# Changes to a nanobody modelled against gamma-glutamylcyclotransferase

Target, gamma-glutamylcyclotransferase from Microbacteriaceae: MLDQPGVDDDAARTTHDVFSFGTLRQGSVQQAIYGGPVPTVPDSLVGWRLTTVRITDPAVIAASGSDEHPGIERSGDPADRVDGGVLTLDDGGLAATDRYESVGYERTSVVLASGREAWIYVPRPGVDA

Starting nanobody binder, numbered sequentially like the target: QVQLVEYGGGSVQAGGYLRLSCVASGSTSGIGIMGWYRQAPGKERELVASIFRDGVTKYADSVKGRFTISRDNAKNTVYLQMNSLKPEDTAVYYCAAGDPRAPGGVYWGQGTQVTVSS

The two are predicted to dock like this:
């Protein structure tokens, strides 16, 4: 009995959702990565919290207006949440996002506050950031 | 933090060419993408070309076939070769760098003027 051919269409997703609380939401970044804007809607990540990296260089603080910049970590507390946005991407857009995020980080799937499944980028296991 | 400095701007006649360079210094290891944007007076800043760390490129439709972005990782430098220049290419050209880990995330140079006369 012949194997049925694998389908290129959808049993596989034709779109991919990526959650970002950061620069992927910025129009200039989307232009550089994707060639133009992509659909981006608000959402939240539950059970995670923002972390803070302190910036001490006075010139950077003056330019950015902040001596802190956010990171993200899983807290395990359902009362914690991180607000952000979900980018809806085709296969090429997901590959470009992987390329942008890639050093030391990998995609993992989560369910957002909306119930939507989305990718986030986290440090690879066993690699110090 | 990252500092970006552009070089190579100037004035040329239509049909001419220029090569811009952008030298990055500081904490450059987290940069995932670099690119060139331009802004003409009274217009919004627009992407011209971008290049990922691994060398994959993107171009605005208006410059495809005429402009080439490239990088030299040993020198932390990105280049924009601009051929077949047109008066509508006249703008201030900005180098930019994106770092997915930094909270401000995008760094900008101070810009270099390109003027193309007919």
């Amino acid at each position: 009995m012949l194997d049925q051919p694998g389908v290129d269409d959808d049993a596989a997703r034709t779109t991919h959702d990526v959650f970002s609380f950061g620069t992927l939401r910025q129009g200039s970044v989307q232009q550089a990565i994707y060639g133009g804007p992509v659909p981006t809607v608000p959402d939240s990540l539950v059970g995670w919290r923002l972390t803070t990296v302190r910036i001490t260089d006075p010139a950077v603080i003056a330019a950015s207006g902040s001596d802190e910049h956010p990171g993200i970590e899983r807290s395990g507390d359902p009362a914690d949440r991180v607000d952000g946005g979900v980018l809806t991407l085709d296969d090429g857009g997901l590959a470009a996002t992987d390329r942008y995020e890639s050093v030391g980080y990998e995609r993992t799937s989560v369910v957002l506050a909306s119930g939507r499944e989305a990718w986030i980028y986290v440090p690879r296991p066993g690699v110090d950031a | 933090q990252v500092q970006l400095v552009e070089y190579g701007g100037g004035s040329v006649q239509a049909g001419g060419y220029l090569r811009l360079s952008c030298v990055a210094s500081g904490s450059t290891s987290g940069i995932g993408i670099m690119g060139w944007y331009r802004q003409a007076p009274g217009k919004e800043r627009e992407l011209v070309a971008s290049i990922f760390r691994d060398g994959v490129t993107k171009y605005a439709d208006s410059v495809k076939g005429r402009f080439t972005i490239s990088r030299d990782n040993a020198k932390n430098t990105v280049y924009l070769q601009m051929n077949s220049l047109k008066p509508e290419d006249t703008a201030v050209y900005y180098c930019a760098a994106g770092d997915p880990r930094a909270p401000g995330g995008v760094y900008w140079g101070q810009g270099t003027q390109v003027t193309v006369s007919s």

All structures and outcomes here are computed predictions, not laboratory measurements.

## P to Y at position 100

Where P to Y at position 100 is made, the binder's predicted affinity falls. In CDR3, binder P100 rests against target Y100 and E101. The mutant docks differently, its tyrosine lying against target A113 and S114 and making a backbone hydrogen bond to target R81. The larger ring may fit the original site poorly, and proline stays.

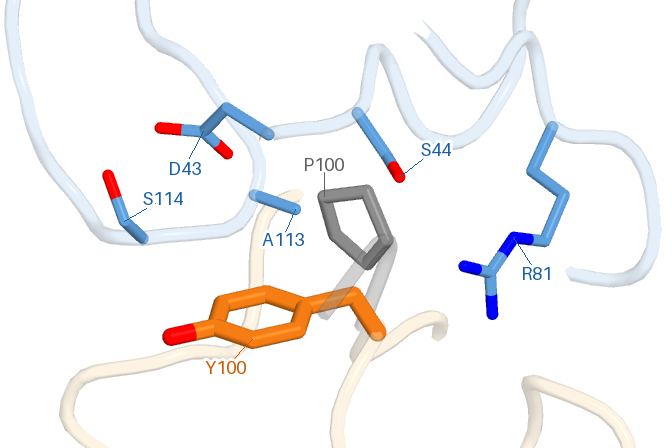
P to Y at position 100 near target R81, A113 and S114, with the old side chain gray, the new one orange and target residues blue. These views use one predicted model apiece and draw its polar contacts as dashes; the text counts only contacts that most of the models share.

## S to W at position 50

The mutant with S to W at position 50 is predicted to bind far less tightly than the starting design. Binder S50, in CDR2, touches target A32 and hydrogen-bonds to its backbone. Tryptophan yields no reliable docking, probably because it cannot replace a small hydroxyl so close to the target helix.

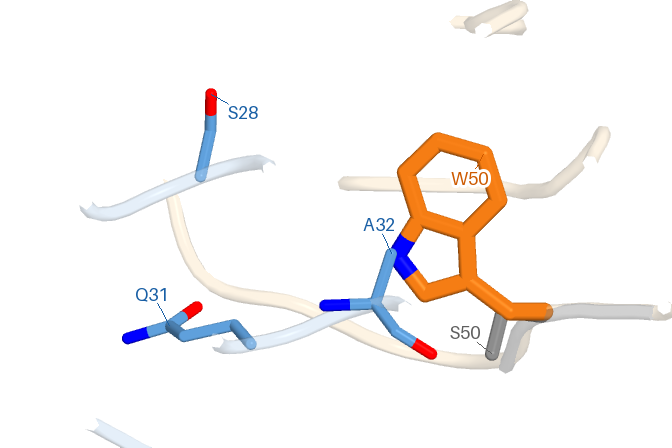
S to W at position 50, overlaid on the earlier pose by target S28, Q31 and A32.

## F to Y at 52, D to Y at 54, G to D at 98 and G to M at 105

Together, F to Y at position 52, D to Y at 54, G to D at 98 and G to M at 105 leave a much weaker predicted binder. In CDR2, binder F52 lies against target I33, A96, R99 and Y100, and binder D54 forms a salt bridge with target R99. The two CDR3 glycines only graze target Y100 and T23. The mutant cannot be placed confidently, and although tyrosine removes the charge needed for the bridge, no single change can be blamed.

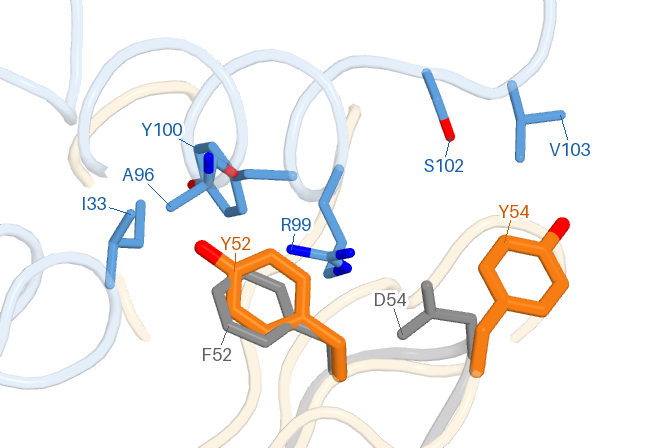
F to Y at position 52 and D to Y at 54, overlaid on the earlier pose by target I33, A96, R99 and Y100.

## R to L at position 53

With R to L at position 53, predicted affinity drops sharply. Binder R53, in CDR2, contacts only target V103, and the leucine mutant has no dependable pose. That modest contact does not explain so large a loss.

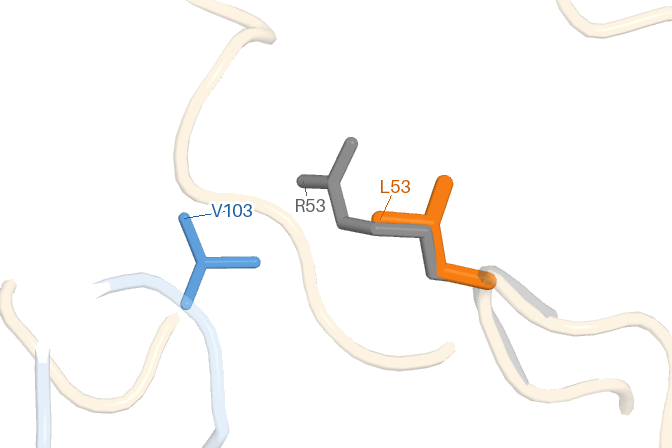
R to L at position 53, overlaid on the earlier pose by target V103.

## F to M at position 52

The mutant with F to M at position 52 is predicted to bind less tightly than the starting design. Of the phenylalanine's partners, target I33, A96, R99 and Y100, methionine keeps only R99. Binder D54 also stops packing against that arginine. A broad, rigid ring seems to span this patch better than a flexible chain.

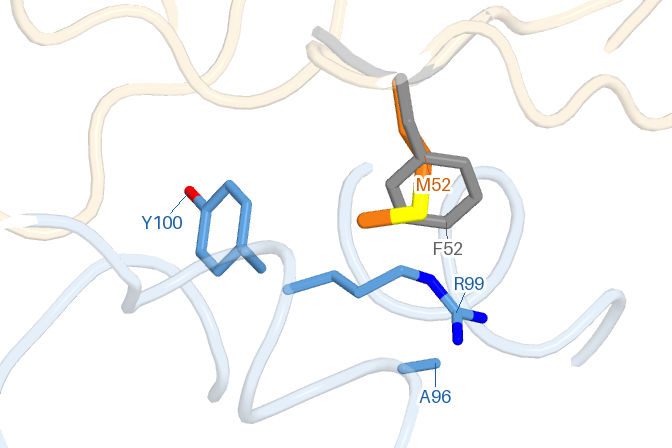
F to M at position 52 near target A96, R99 and Y100.

## A to S at position 102

A to S at position 102 leaves a stronger predicted binder and is carried forward. In CDR3, alanine only brushes target T23, and serine only brushes target G22 and T23. The gains lie nearby: binder D99 makes a backbone hydrogen bond to target T23, and binder V106 settles against the same threonine, although binder F52 loses target A96. The benefit may come indirectly, from how the loop sits.

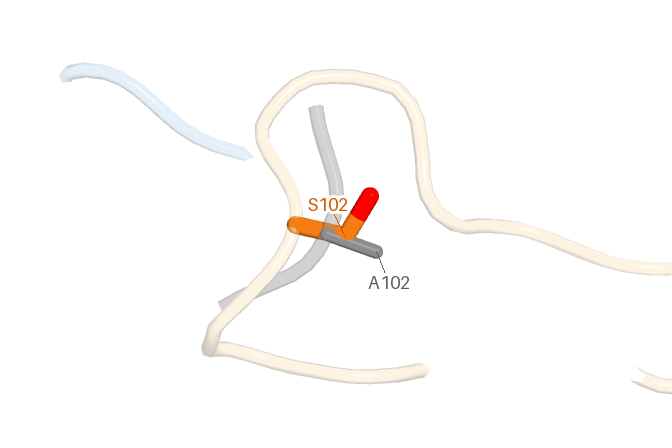
A to S at position 102, with no target residue near enough to be drawn.

## G to N at position 98

Where G to N at position 98 is made, predicted affinity falls steeply. Asparagine rests against target Y100, which the CDR3 glycine hardly reaches, and binder F52 regains target A96. However, binder D99 and V106 lose their hold on target T23, and binder R101 loses its salt bridge with target E101. A polar amide here may unsettle the loop.

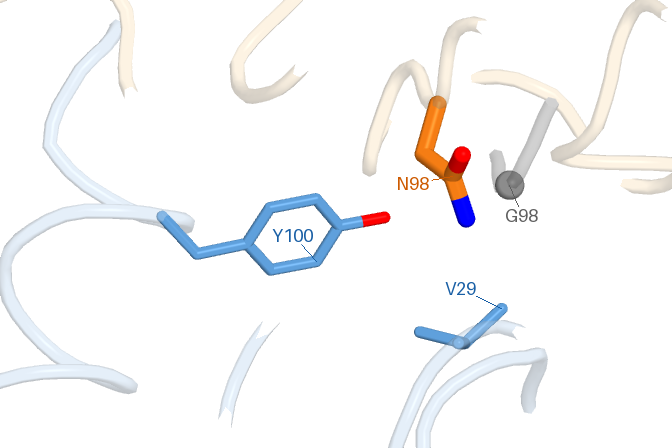
G to N at position 98 near target V29 and Y100.

## G to I at position 32

The mutant with G to I at position 32 is predicted to bind far less tightly than the best design so far. This CDR1 glycine sits just at the edge of target Y100. The mutant docks differently, with isoleucine against target V46 and A113, suggesting that the original arrangement cannot accommodate a branched side chain here.

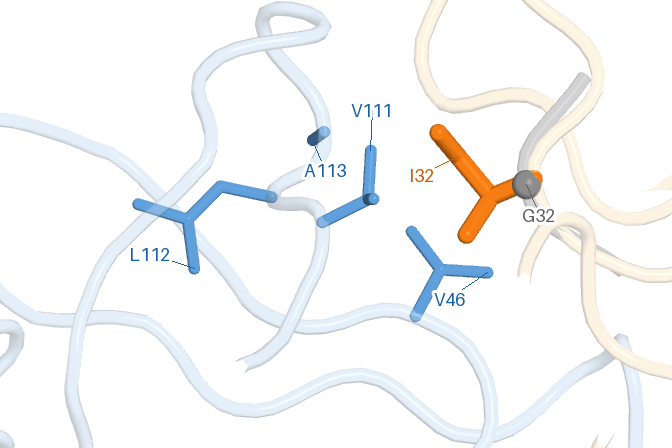
G to I at position 32 near target V46 and A113.

## P to R at position 103

P to R at position 103 leaves a weaker predicted binder. In CDR3, binder P103 lies against target F21 and P70. Arginine retains only P70, and binder V106 comes away from target T23. Proline's compact ring probably suits these nonpolar partners better than a long, charged chain.

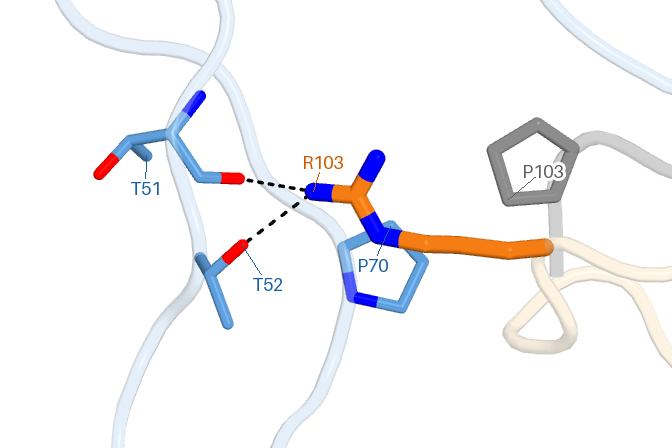
P to R at position 103 near target T51, T52 and P70.

## P to S at position 100

With P to S at position 100, predicted affinity declines severely. Proline sits against target Y100 and E101, whereas the serine mutant finds no convincing pose. With its present neighbours, CDR3 may depend on proline's rigidity.

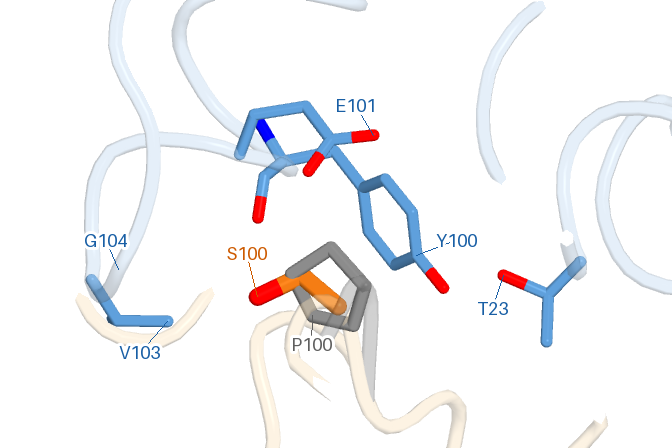
P to S at position 100 near target T23, Y100 and E101.

## R to V at position 101

The mutant with R to V at position 101 is predicted to bind much less tightly than the best design so far. Binder R101, in CDR3, pairs with target E101 and leans on target Y105. Valine touches target H69, Y105 and A129 and makes a backbone hydrogen bond to Y105. These contacts apparently cannot offset losing both the polar link to target E101 and the bond from binder D99 to target T23.

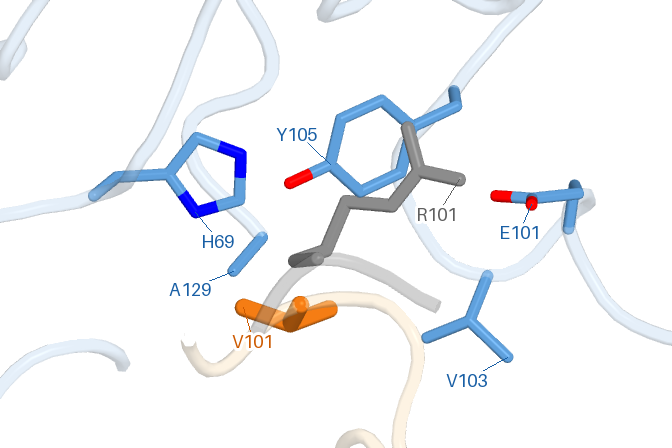
R to V at position 101 near target H69, E101, Y105 and A129.

## S to L at position 102

S to L at position 102 leaves an about equally good predicted binder, and serine stays. Leucine trades glancing contact with target G22 and T23 for packing against target P70. The serine hydroxyl therefore seems dispensable.

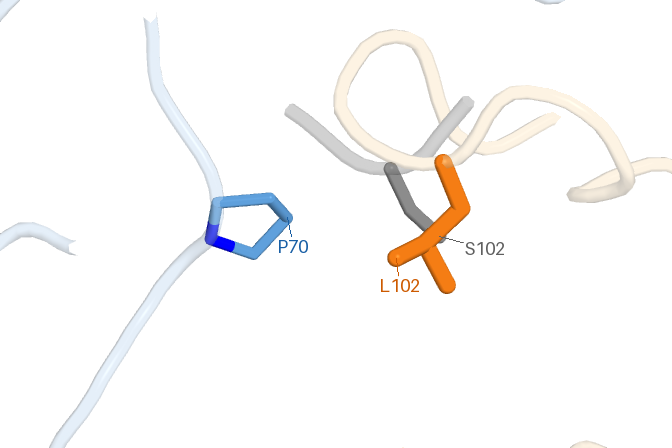
S to L at position 102 near target P70.

## G to S at 32, S to E at 50, D to S at 54 and V to T at 106

Where G to S at position 32, S to E at 50, D to S at 54 and V to T at 106 are combined, predicted affinity plunges. No trustworthy pose emerges. The changes add a side chain beside target Y100, put a charge by target A32, remove the charge paired with target R99, and add polarity where valine meets target T23 and Q26. Any of these could contribute.

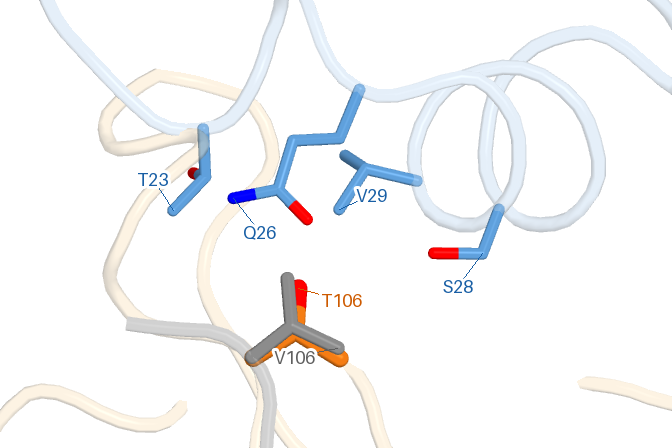
V to T at position 106, overlaid on the earlier pose by target T23 and Q26.

## S to G at 50, F to L at 52, G to A at 98 and P to F at 100

The mutant with S to G at position 50, F to L at 52, G to A at 98 and P to F at 100 is predicted to bind far less tightly than the best design so far. Binder G50 has no lasting target contact, binder L52 misses target I33, and binder R101 loses its salt bridge. Binder A98 does reach target Y100, while binder F100 adds target Y105 and a backbone hydrogen bond to target Y100. The losses seem to outweigh the gains, though the changes cannot be separated.

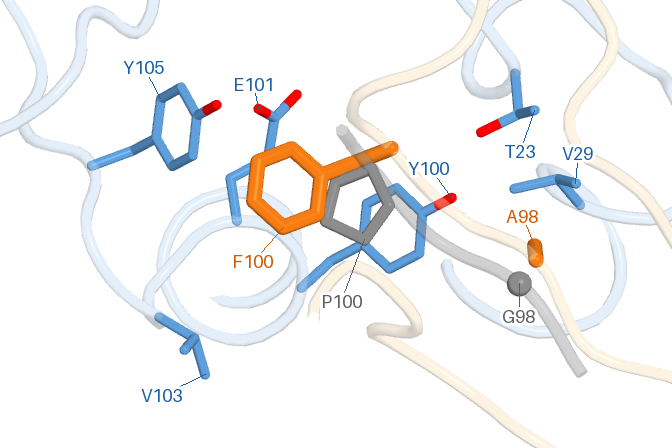
P to F at position 100 and G to A at 98 near target V29, Y100, E101 and Y105.

## S to F at 29, G to F at 98, P to S at 100 and R to N at 101

Together, S to F at position 29, G to F at 98, P to S at 100 and R to N at 101 leave a stronger predicted binder, and all are carried forward. In CDR1, binder F29 lies against target V60, S64 and V103, where serine only skimmed V60. Binder F98 covers target S28, V29, A32 and Y100, and binder R53 regains target V103. Binder S100 keeps proline's partners, while binder N101 keeps target Y105 without the salt bridge.

The two rings plausibly bury more nonpolar surface, but neither is tested alone. Serine at position 100 fares very poorly by itself, so its effect depends on its surroundings.

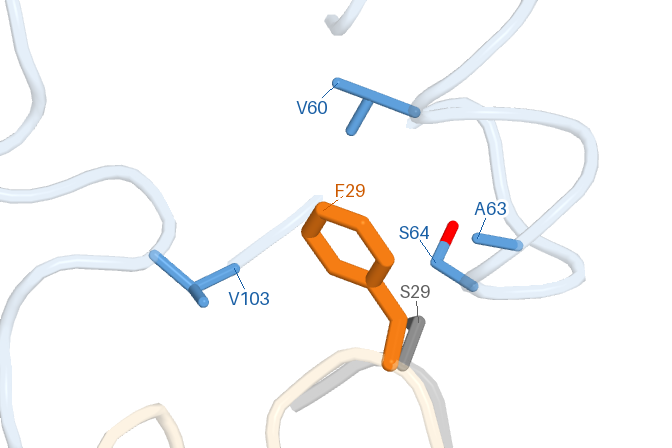
S to F at position 29 near target V60, S64 and V103.

## V to S at position 56

Where V to S at position 56 is made, predicted affinity is roughly preserved, and valine stays. In CDR2, packing against target R99 gives way to a hydrogen bond with it. Binder F52 picks up target A96, while binder F29 loses target S64. The exchanges seem to balance.

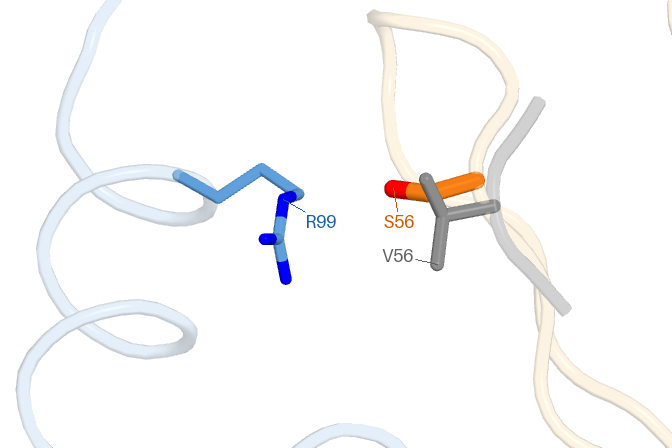
V to S at position 56 near target R99.

## D to R at position 99

The mutant with D to R at position 99 is predicted to bind more tightly than the best design so far, and replaces it. This CDR3 residue keeps its backbone hydrogen bond to target T23 and adds one to target Y100. Binder N101 gains hydrogen bonds to target E101 and the backbone of target Y121, and binder S102 pairs backbone to backbone with target T23. Binder V106 loses target Q26. Arginine forms no salt bridge, so it may help by reseating the loop.

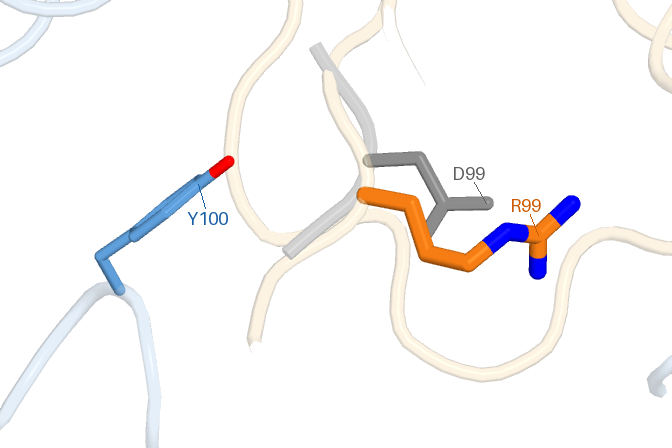
D to R at position 99 near target Y100.

## S to Y at position 100

S to Y at position 100 leaves a weaker predicted binder, so serine stays. Tyrosine keeps target Y100 and E101, reaches target V103 and Y105, and hydrogen-bonds with target Y100 and V103. Binder V106 also regains target Q26. However, binder F29 loses target V60 and V103, and binder N101 loses its backbone bond to target E101. The ring appears to compete with binder F29 for space.

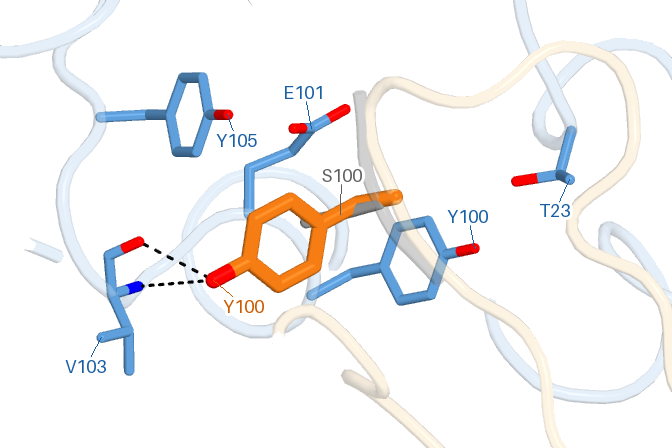
S to Y at position 100 near target Y100, E101, V103 and Y105.

## The final design

The best design overall carries S to F at position 29, G to F at 98, D to R at 99, P to S at 100, R to N at 101 and A to S at 102. It has a confidently modelled interface and is predicted to bind far more tightly than the starting design.

Final sequence: QVQLVEYGGGSVQAGGYLRLSCVASGSTFGIGIMGWYRQAPGKERELVASIFRDGVTKYADSVKGRFTISRDNAKNTVYLQMNSLKPEDTAVYYCAAFRSNSPGGVYWGQGTQVTVSS

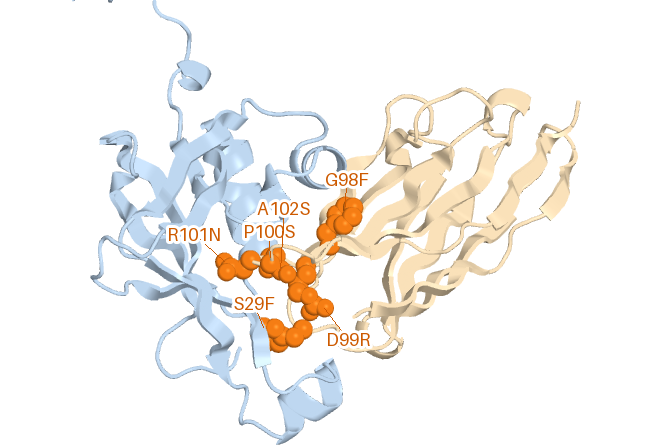
The final complex, with the target pale blue, the binder pale orange and the changed side chains as orange spheres.

## What this target wants from a binder

The predictions favor aromatic rings on three patches: binder F52 against target I33, A96, R99 and Y100; binder F98 against target S28, V29, A32 and Y100; and binder F29 against target I55, V60, S64, H69, V103 and A129. The last two are supported only within a combined change. Small binder S50 bonds to the backbone of target A32, with framework Y37 and L47 on the same helix, and acidic binder D54 pairs with target R99.

In CDR3, the predictions favor hydrogen bonds from binder R99, N101 and S102 to target T23, Y100, E101 and Y121, with binder P103 against target F21. Binder position 56 tolerates valine or serine, and position 102 serine or leucine.

They disfavor bulk at binder positions 32, 50 and 100, methionine at 52, leucine at 53, asparagine at 98, valine at 101 and arginine at 103. Extra contacts at one residue tend not to pay when its neighbours lose theirs.